Substitutions in a Computed Minibinder Against PhnG

One tyrosine gives this site much of its character. It offers an aromatic ring and a hydroxyl group close to an aspartate and a histidine, so a binder can meet flat, polar and charged surface within a few side chains. The target is the phosphonate C-P lyase system protein PhnG from Paenibacillus sp. SYP-B3998, and the binder is a minibinder of 63 residues. The structures and the binding effects described here are plausible, but all are computed and none is measured.

Target sequence: MNMRERTEIAATVPESIWGSWKQRIEALGTIEVIHPASMGLVMMKAEESVAKEVFHVGEILTTDATLTLDGVLGYGIVMGNHPDKAFTFALLDALYHSTDKKWIITKQGIDAELMRQAEEQKQQKQRHYQLIKRTMVNFEVMDAE

Starting design, the first baseline: MSSILKIVLKFDGDEITVTVKKADRKFSKEYIEKLIYLVLDYLKENGISVENIKEISYDIKFL

Here is the predicted structure of the unmutated complex.
């Protein structure tokens, strides 16, 4: 599992699970906060090349944090106002960049939980698809986005 | 001191400009990479295909 895949799955994991990761990491490592969790705004606009017209695409409210875990830098950025989640993701980032062998069991445990969560999400999507198909609900969902 | 990060996602004929302003902070390479992933996820969630992106570039301006 690469860093991108881990981040995608972790973004959907409930607090009860990533809260346990935070607790386990804090028990074994020394944390220094570099930038406390703070909110930010990411603004996006598009420019169409032929007409040179500028369109507002959207704005993303973010929470980000920066820390070290045993001197290893970690960066966490999440959508929305979620300071504890941003902090935990920064811990995860530092953890998975660490080469210290004391983290092997912790990493293995988190990887196993992430794999389980990915499988549960896949099964839930499959069940929802079968329900939608059975009711003949053809969302123009892409039209409503 | 403020910094402005500008990320440009180039498509065939169009581009999306992403702007982030931070007070009293620098933008590290790793922060920028994570921010790019976050933006790509946002675009996909909103029905914008990211497979058509030809180039991603960024610049940082200090104020």
């Amino acid at each position: 599992m690469n860093m991108r895949e881990r981040t995608e799955i972790a973004a959907t994991v409930p607090e009860s699970i990533w809260g346990s990761w935070k607790q386990r990491i804090e028990a074994l490592g020394t944390i220094e906060v570099i930038h406390p969790a703070s909110m930010g705004l990411v603004m996006m606009k598009a420019e169409e090349s032929v007409a040179k017209e500028v369109f507002h695409v959207g704005e993303i409210l973010t929470t980000d944090a920066t820390l070290t875990l045993d001197g290893v830098l970690g960066y966490g950025i999440v959508m929305g106002n979620h300071p504890d989640k941003a902090f935990t993701f920064a811990l995860l980032d530092a953890l998975y960049h660490s080469t210290d062998k004391k983290w092997i069991i912790t990493k293995q445990g988190i990887d196993a939980e992430l794999m389980r969560q990915a499988e549960e999400q896949k099964q839930q999507k499959q069940r929802h698809y079968q329900l939608i198909k059975r009711t003949m609900v053809n969302f123009e969902v892409m039209d409503a986005e | 001191m403020s910094s402005i990060l500008k990320i440009v996602l180039k498509f065939d004929g169009d581009e999306i400009t992403v702007t982030v302003k931070k007070a009293d902070r620098k933008f590290s390479k790793e922060y920028i990479e994570k921010l790019i992933y976050l933006v790509l996820d946002y675009l996909k969630e909103n029905g914008i295909s990211v497979e058509n992106i030809k180039e991603i570039s960024y610049d940082i301006k200090f104020l």

The tyrosine is target Tyr75, and its neighbors are target Asp93 and His97. In the starting model, binder helix 1 lies across this region. Its Glu30 and Lys34 face Tyr75 and Asp93, Tyr31 packs against target Asp64 and Ile77, and Leu38 and Tyr42 cover a greasy patch that includes target Ile60 and Met79. Binder strand 2 runs alongside a target strand, pairing backbone to backbone at Glu15, Thr17 and Thr19 with target Glu47, Lys45 and Met43. Between strand and helix, binder Lys22 and Arg25 both form salt bridges with target Asp64. Each step below is compared with the baseline, the best design so far, and a substitution is carried forward only if it yields a new baseline.

Step 1. The substitution is Tyr37 to Leu, in helix 1 of the binder. Tyr37 sits at the rim of the interface, where it makes only slight contact with target Arg4. By the score, the variant is level with the baseline, which stays as it is. Leu37 rests more firmly against Arg4, while binder Asp14, far along the chain, no longer packs against target Glu48. A likely reason for the small effect is that an uncharged side chain at the rim gives way to another, with no charge pairing won or lost.

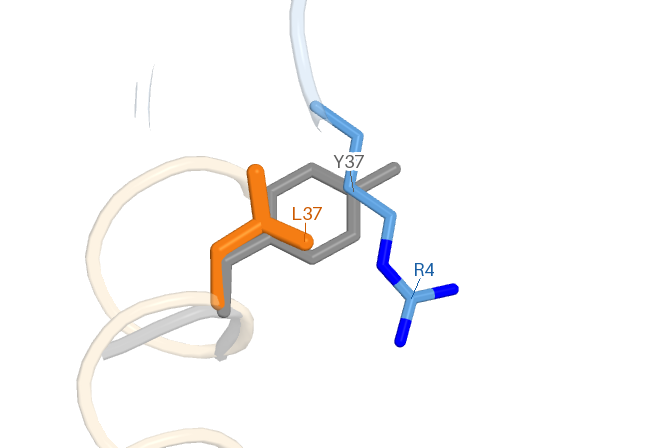
Close-up of binder Tyr37 to Leu near target Arg4, with the old side chain in gray, the new one in orange and the target in blue. In every panel, a dashed line is a polar contact in that particular model; a bond that most other predictions lack is treated as absent in the text.

Step 2. Lys22, near the end of binder strand 2, is replaced: Lys22 to Leu. The lysine forms a salt bridge with target Asp64. The modelled interface deteriorates, and the lysine is kept. Leu22 makes no lasting contact with the target. The probable cause is the loss of charge, since leucine cannot pair with an aspartate as lysine does. Binder Arg25 also bridges Asp64 in the starting model, but its presence does not make Lys22 dispensable in the prediction.

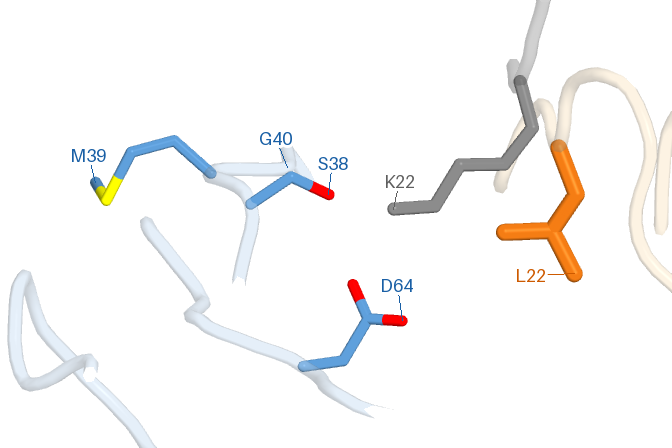
Close-up of binder Lys22 to Leu, with target Ser38, Met39, Gly40 and Asp64.

Step 3. Position 37 is tried again, this time with Tyr37 to Phe. The change removes only the hydroxyl group from a side chain that lightly contacts target Arg4. The predicted effect is neither clearly positive nor clearly negative, so the baseline is unchanged. Phe37 packs against Arg4, much as Leu37 does in step 1. The hydroxyl seems to matter little here, which fits the absence of any hydrogen bond from Tyr37 to the target in the model.

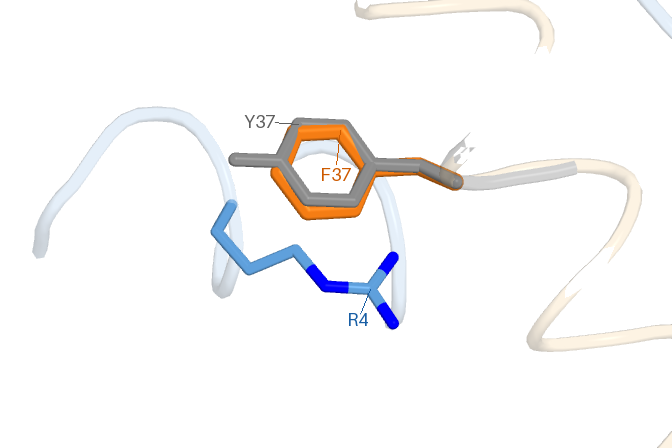
Close-up of binder Tyr37 to Phe, with target Arg4.

Step 4. In strand 2, the substitution is Glu15 to Ser. Glu15 pairs with target Glu47 through the backbone, while its side chain places a negative charge close to that of Glu47. The variant is superior by the score and becomes the new baseline. Ser15 keeps the backbone pairing, and the clash of like charges is gone. Elsewhere, binder Tyr31 gains a hydrogen bond to target Asp64, and binder Asp14 is no longer listed as crowding target Glu48 with like charge. The simplest inference is relief of repulsion: a small, neutral side chain suits a strand position facing a glutamate.

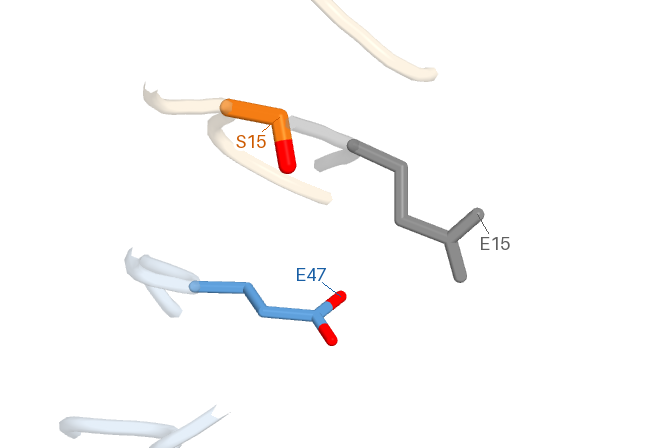
Close-up of binder Glu15 to Ser, with target Glu47.

Step 5. Two neighbors in helix 1 change together: Tyr37 to Asp and Leu38 to Glu. In the new baseline Tyr37 packs against target Arg4, and Leu38 is buried among target Ile60, Thr62, Ile77, Val78 and Met79. The predicted effect is strongly negative, and neither substitution is kept. The model no longer places the binder with confidence, so no new contacts can be read from it. A charged glutamate is poorly suited to a largely greasy pocket, which may explain much of the damage, but this pair alone cannot divide the blame.

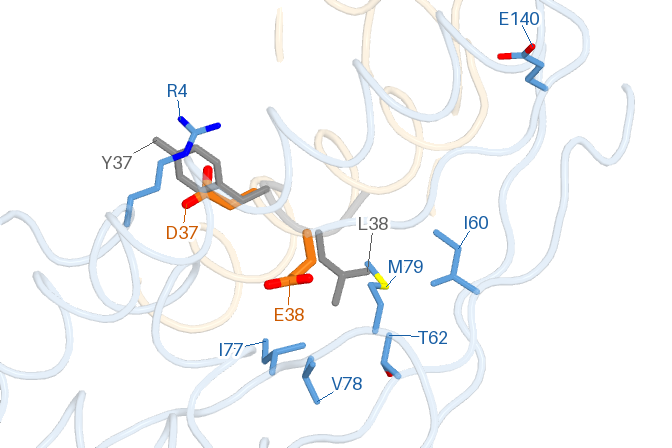
Close-up of binder Tyr37 to Asp and Leu38 to Glu, with target Arg4, Ile60, Thr62, Ile77, Val78, Met79 and Glu140.

Step 6. Two strand 2 substitutions are made at once: Asp14 to Pro and Thr19 to Ser. Asp14 lies loosely against target Glu47, Glu48 and Ser49, and Thr19 pairs with target Met43 through the backbone. The score barely separates this variant from the baseline, which remains in place. Pro14 makes the same loose contacts, and Ser19 keeps the backbone pairing. Binder Tyr31 loses its hydrogen bond to target Asp64, evidently without much consequence. The preserved strand contacts are consistent with the flat result, although two opposing effects could also cancel.

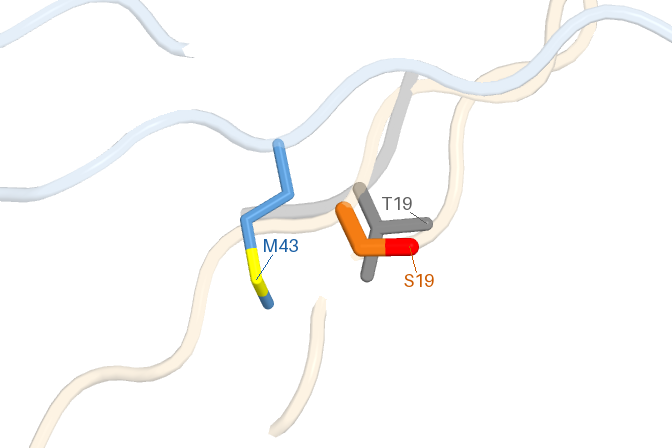
Close-up of binder Thr19 to Ser, with target Met43.

Step 7. The substitution is Lys34 to Gln, in helix 1. Lys34 packs against target Tyr75 and forms a salt bridge with target Asp93. Here the variant is inferior by the score, and Lys34 stays. Gln34 is not idle: its side chain hydrogen-bonds to the backbone of target Tyr75 and Ile77 and packs against Ile77. Binder Leu35 also gains contact with target Val42, while Ser28 and Tyr31 lose hydrogen bonds to Tyr75 and Asp64. The new polar contacts apparently do not make up for the lost charge pairing with Asp93.

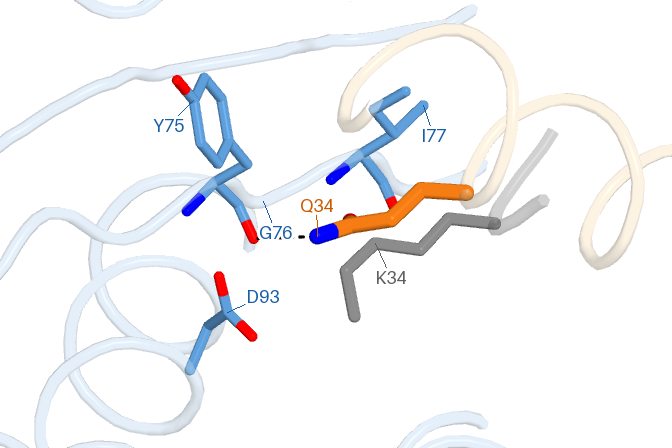
Close-up of binder Lys34 to Gln, with target Tyr75, Gly76, Ile77 and Asp93.

Step 8. Further along helix 1, Leu43 to Lys and Lys44 to Ala are introduced together. Leu43 only grazes target Met44, and Lys44 has no steady contact with the target. The modelled interface deteriorates severely, and both original residues are retained. Neither new side chain holds a lasting target contact. Binder Tyr31 loses its hydrogen bond to Asp64 and its packing on Tyr75, although Lys34 and Leu35 gain some packing. These contacts do not account for so large a drop, and the pair does not show which substitution is responsible.

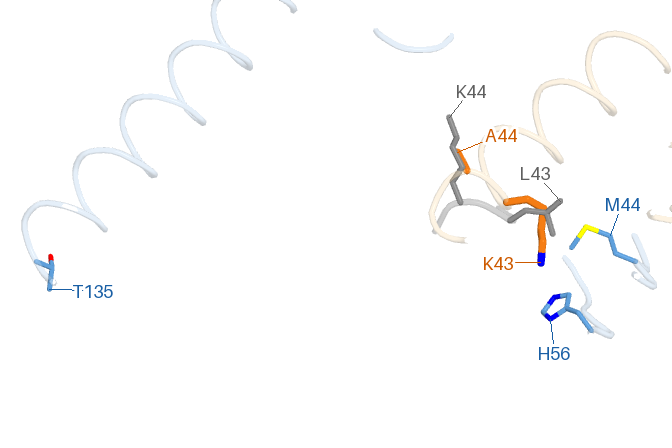
Close-up of binder Leu43 to Lys and Lys44 to Ala, with target Met44, His56 and Thr135.

Step 9. In the loop between strand 2 and helix 1, the substitution is Asp24 to Glu. Asp24 makes only passing contact with target His35. Despite the unchanged charge, the predicted effect is negative, and the aspartate is kept. Glu24 has no steady contact with the target, and the binder as a whole adopts a different pose. The side chain is slightly longer, but the contacts do not explain why the pose changes.

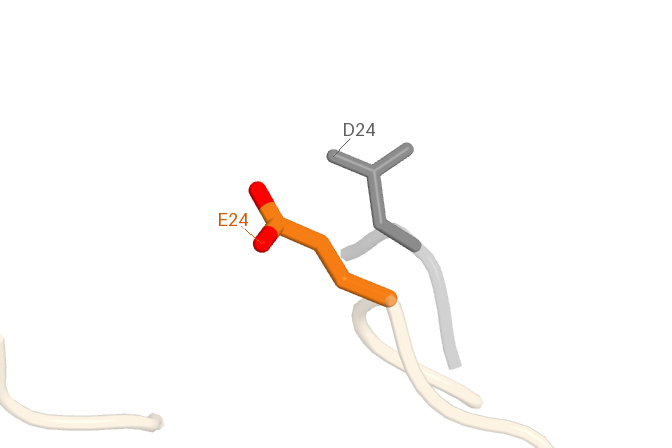
Close-up of binder Asp24 to Glu, with the old binder laid onto the new pose and no target residue close enough to be drawn.

Step 10. Leu38 to Glu is now tested without any change at position 37. Leu38 packs against target Ile60, Thr62, Ile77, Val78 and Met79. On its own, the substitution is far inferior by the score, and Leu38 remains. Once more the model gives no trustworthy placement of the binder. The result shows that this single change is enough for a severe predicted loss, though the contribution of Asp37 in step 5 stays unknown. Placing a negative charge against mostly nonpolar side chains is the likely fault.

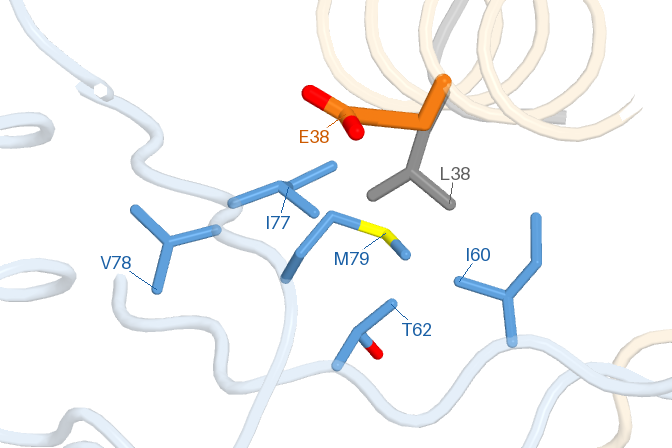
Close-up of binder Leu38 to Glu, with target Ile60, Thr62, Ile77, Val78 and Met79.

Step 11. Two acidic residues of helix 1 are replaced: Glu30 to Arg and Asp41 to Asn. Glu30 packs against target Tyr75, and Asp41 forms a salt bridge with target Arg4. The modelled interface improves, and both substitutions enter the new baseline. Arg30 packs against Tyr75 and His97, forms a salt bridge with Asp93, and hydrogen-bonds through its side chain to the backbone of Leu73. Asn41 has no steady target contact, so the bridge to Arg4 is given up. The added contacts at position 30 offer a plausible reason for the gain, but the two substitutions arrive together and the credit is not yet separable.

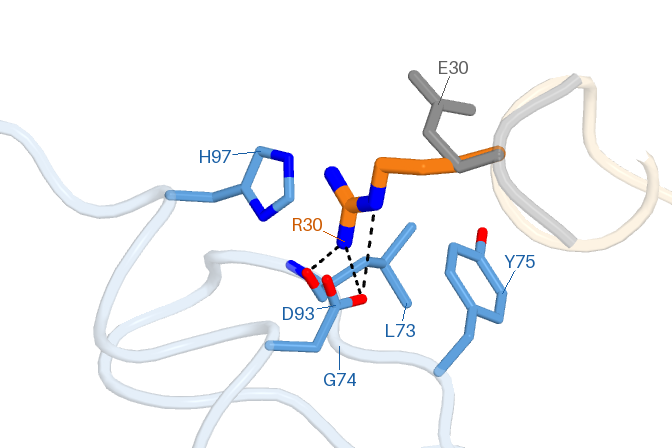
Close-up of binder Glu30 to Arg, with target Leu73, Gly74, Tyr75, Asp93 and His97.

Step 12. The substitution is Tyr31 to Asp. In the baseline, Tyr31 packs against target Asp64, Tyr75 and Ile77 and hydrogen-bonds to Asp64. The predicted effect is strongly negative, so Tyr31 stays. Asp31 keeps only its packing on Tyr75, and the binder shifts. Backbone pairing at Ser15 and Thr17 disappears, as does the packing of Val18 on target Met44, while binder Ile4 and Leu5 pick up contacts with target residues 41 to 43. A small, negatively charged side chain replaces a large aromatic one close to the negative Asp64, a poor match in both size and charge.

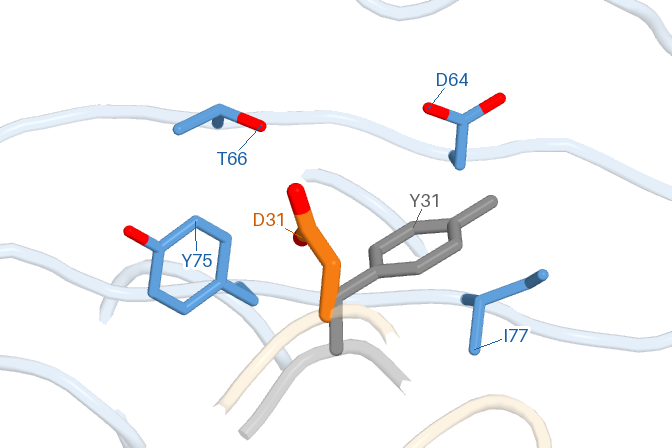
Close-up of binder Tyr31 to Asp, with target Asp64, Thr66, Tyr75 and Ile77.

Step 13. Ile16 to Leu in strand 2 is combined with Arg25 to Pro in the following loop. Ile16 lightly touches target Met44, Lys45 and Ala46, whereas Arg25 packs against His35 and forms a salt bridge with Asp64. The variant falls far below the baseline, which is retained. Neither new residue keeps a steady target contact. The binder shifts, again losing the pairing at Ser15 and Thr17 and the packing of Val18, while Ser3, Ile4 and Leu5 form contacts with the target strand. The lost charge of Arg25 may contribute, but the share of each substitution is unresolved.

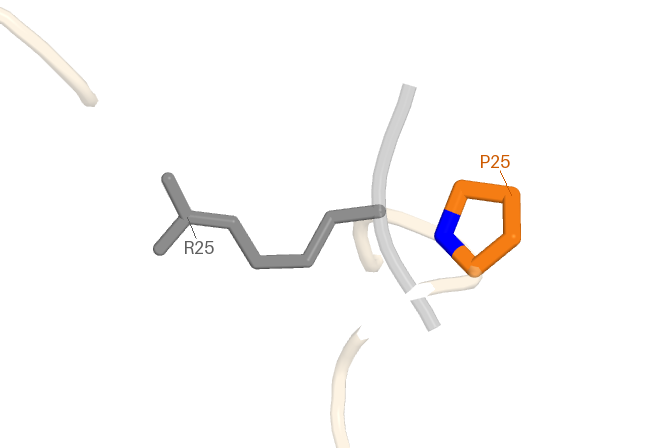
Close-up of binder Arg25 to Pro, with the old binder laid onto the new pose and no target residue close enough to be drawn.

Step 14. Position 30 is revisited with Arg30 to Asn. The arginine packs against target Tyr75 and His97, bridges Asp93 and hydrogen-bonds to the backbone of Leu73. With asparagine, the modelled interface deteriorates, and the arginine stays. Asn30 still packs against Tyr75 and hydrogen-bonds to Asp93, but its contacts with Leu73 and His97 are gone. Being shorter and uncharged, it probably cannot replace everything that arginine provides.

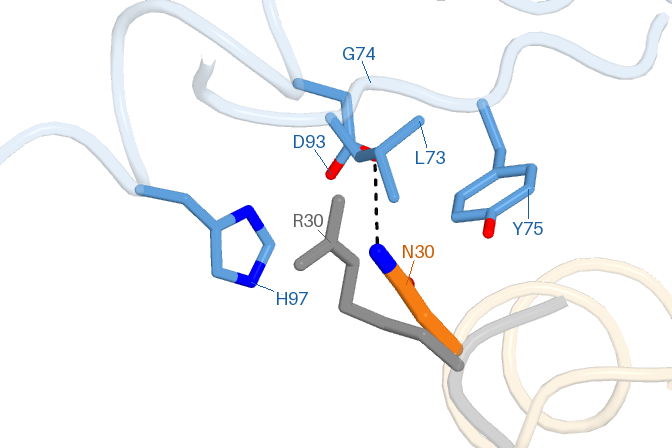
Close-up of binder Arg30 to Asn, with target Leu73, Gly74, Tyr75, Asp93 and His97.

Step 15. Arg30 to Glu restores the residue of the starting design at this position, while Asn41 remains. The same four arginine contacts are at stake, with Leu73, Tyr75, Asp93 and His97. This variant, too, is inferior by the score, and the baseline holds. Glu30 retains only its packing on Tyr75. Binder Leu35 gains contact with Ile77, but Ser28 loses its hydrogen bond to Tyr75 and Tyr31 its packing there. Glutamate cannot form a salt bridge with Asp93, which shares its charge. The comparison isolates position 30 and supports a favorable role for arginine in step 11; the effect of Asn41 alone remains untested.

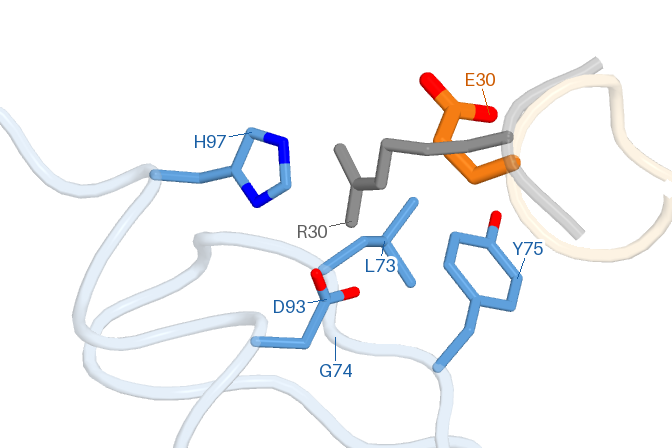
Close-up of binder Arg30 to Glu, with target Leu73, Gly74, Tyr75, Asp93 and His97.

Step 16. Val18 to Ile and Tyr31 to Leu are made together. Val18 packs against target Met44; Tyr31 packs against Asp64, Tyr75 and Ile77 and hydrogen-bonds to Asp64. The predicted effect of the pair is negative, and neither is adopted. Ile18 still covers Met44, and Leu31 still touches the same three residues, but without the hydrogen bond. Binder Lys22 gains hydrogen bonds to Ser38 and Met39, while Leu38 loses its packing on Thr62. Loss of the tyrosine's aromatic ring may matter, yet the contacts do not settle the cause. The missing hydrogen bond is a weak explanation, because its loss in step 6 comes with no clear penalty.

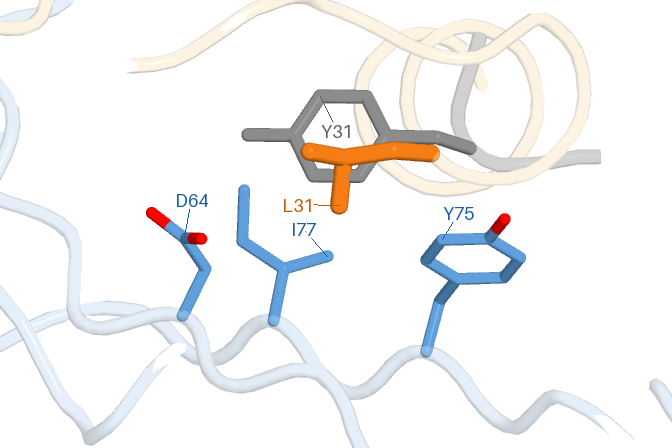
Close-up of binder Tyr31 to Leu, with target Asp64, Tyr75 and Ile77.

Step 17. The substitution is Tyr42 to Trp, toward the far end of the helix 1 interface. Tyr42 packs against target Met44, Ile60 and Met79. The variant is superior by the score and replaces the baseline. Trp42 keeps all three contacts and adds packing on Val57 and Gly58. Its larger aromatic surface probably covers more of this mainly nonpolar patch.

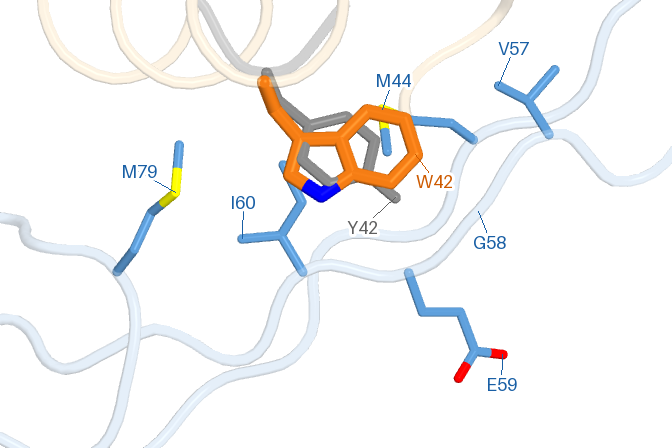
Close-up of binder Tyr42 to Trp, with target Met44, Val57, Gly58, Glu59, Ile60 and Met79.

The overall best is therefore the design from step 17, which carries Ser15, Arg30, Asn41 and Trp42. By the score it is far superior to the starting design, and its interface is modelled with confidence.

Final design: MSSILKIVLKFDGDSITVTVKKADRKFSKRYIEKLIYLVLNWLKENGISVENIKEISYDIKFL

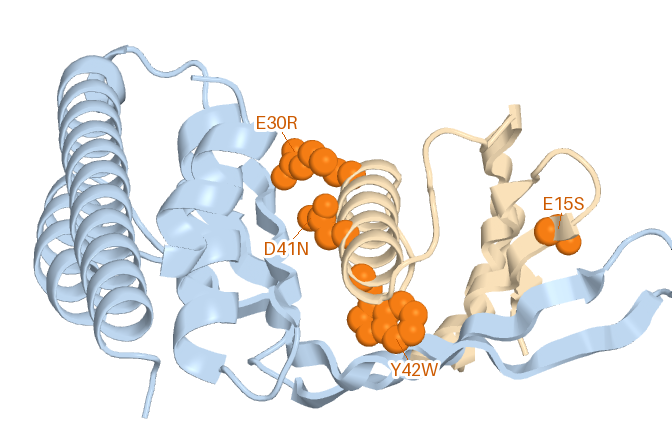
The whole final complex, with the target in pale blue, the binder in pale orange and the side chains that differ from the start as orange spheres.

What this target wants from a binder, as far as the predictions favor it, is a strand that pairs cleanly and a helix that combines positive charge with greasy bulk. In the strand, Ser15, Thr17 and Thr19 supply backbone pairing, and position 15 favors a small neutral side chain over a glutamate facing target Glu47. Val18 and Val20 add nonpolar packing on target Met44 and Val42. Lys22 should keep its positive charge for Asp64. Arg25 serves the same aspartate, but its importance is less certain because it is tested only alongside a change at Ile16.

On the helix, position 30 favors arginine over both asparagine and glutamate, and Lys34 is preferred to glutamine; both positive residues answer target Asp93. Tyr31 suits the space between Asp64 and Tyr75: aspartate is strongly disfavored there, while the case against leucine is clouded by the accompanying change at Val18. Leu38 needs to stay nonpolar, and Trp42 rewards a broad aromatic surface. The rim position 37 tolerates tyrosine, leucine or phenylalanine. The main things to avoid are negative charge beside target Glu47, Asp64 or Asp93, and any charge in the pocket around Leu38. Caution is also due at Asp24 and at the Leu43 and Lys44 pair, where changes are predicted to be costly for reasons the contacts do not reveal.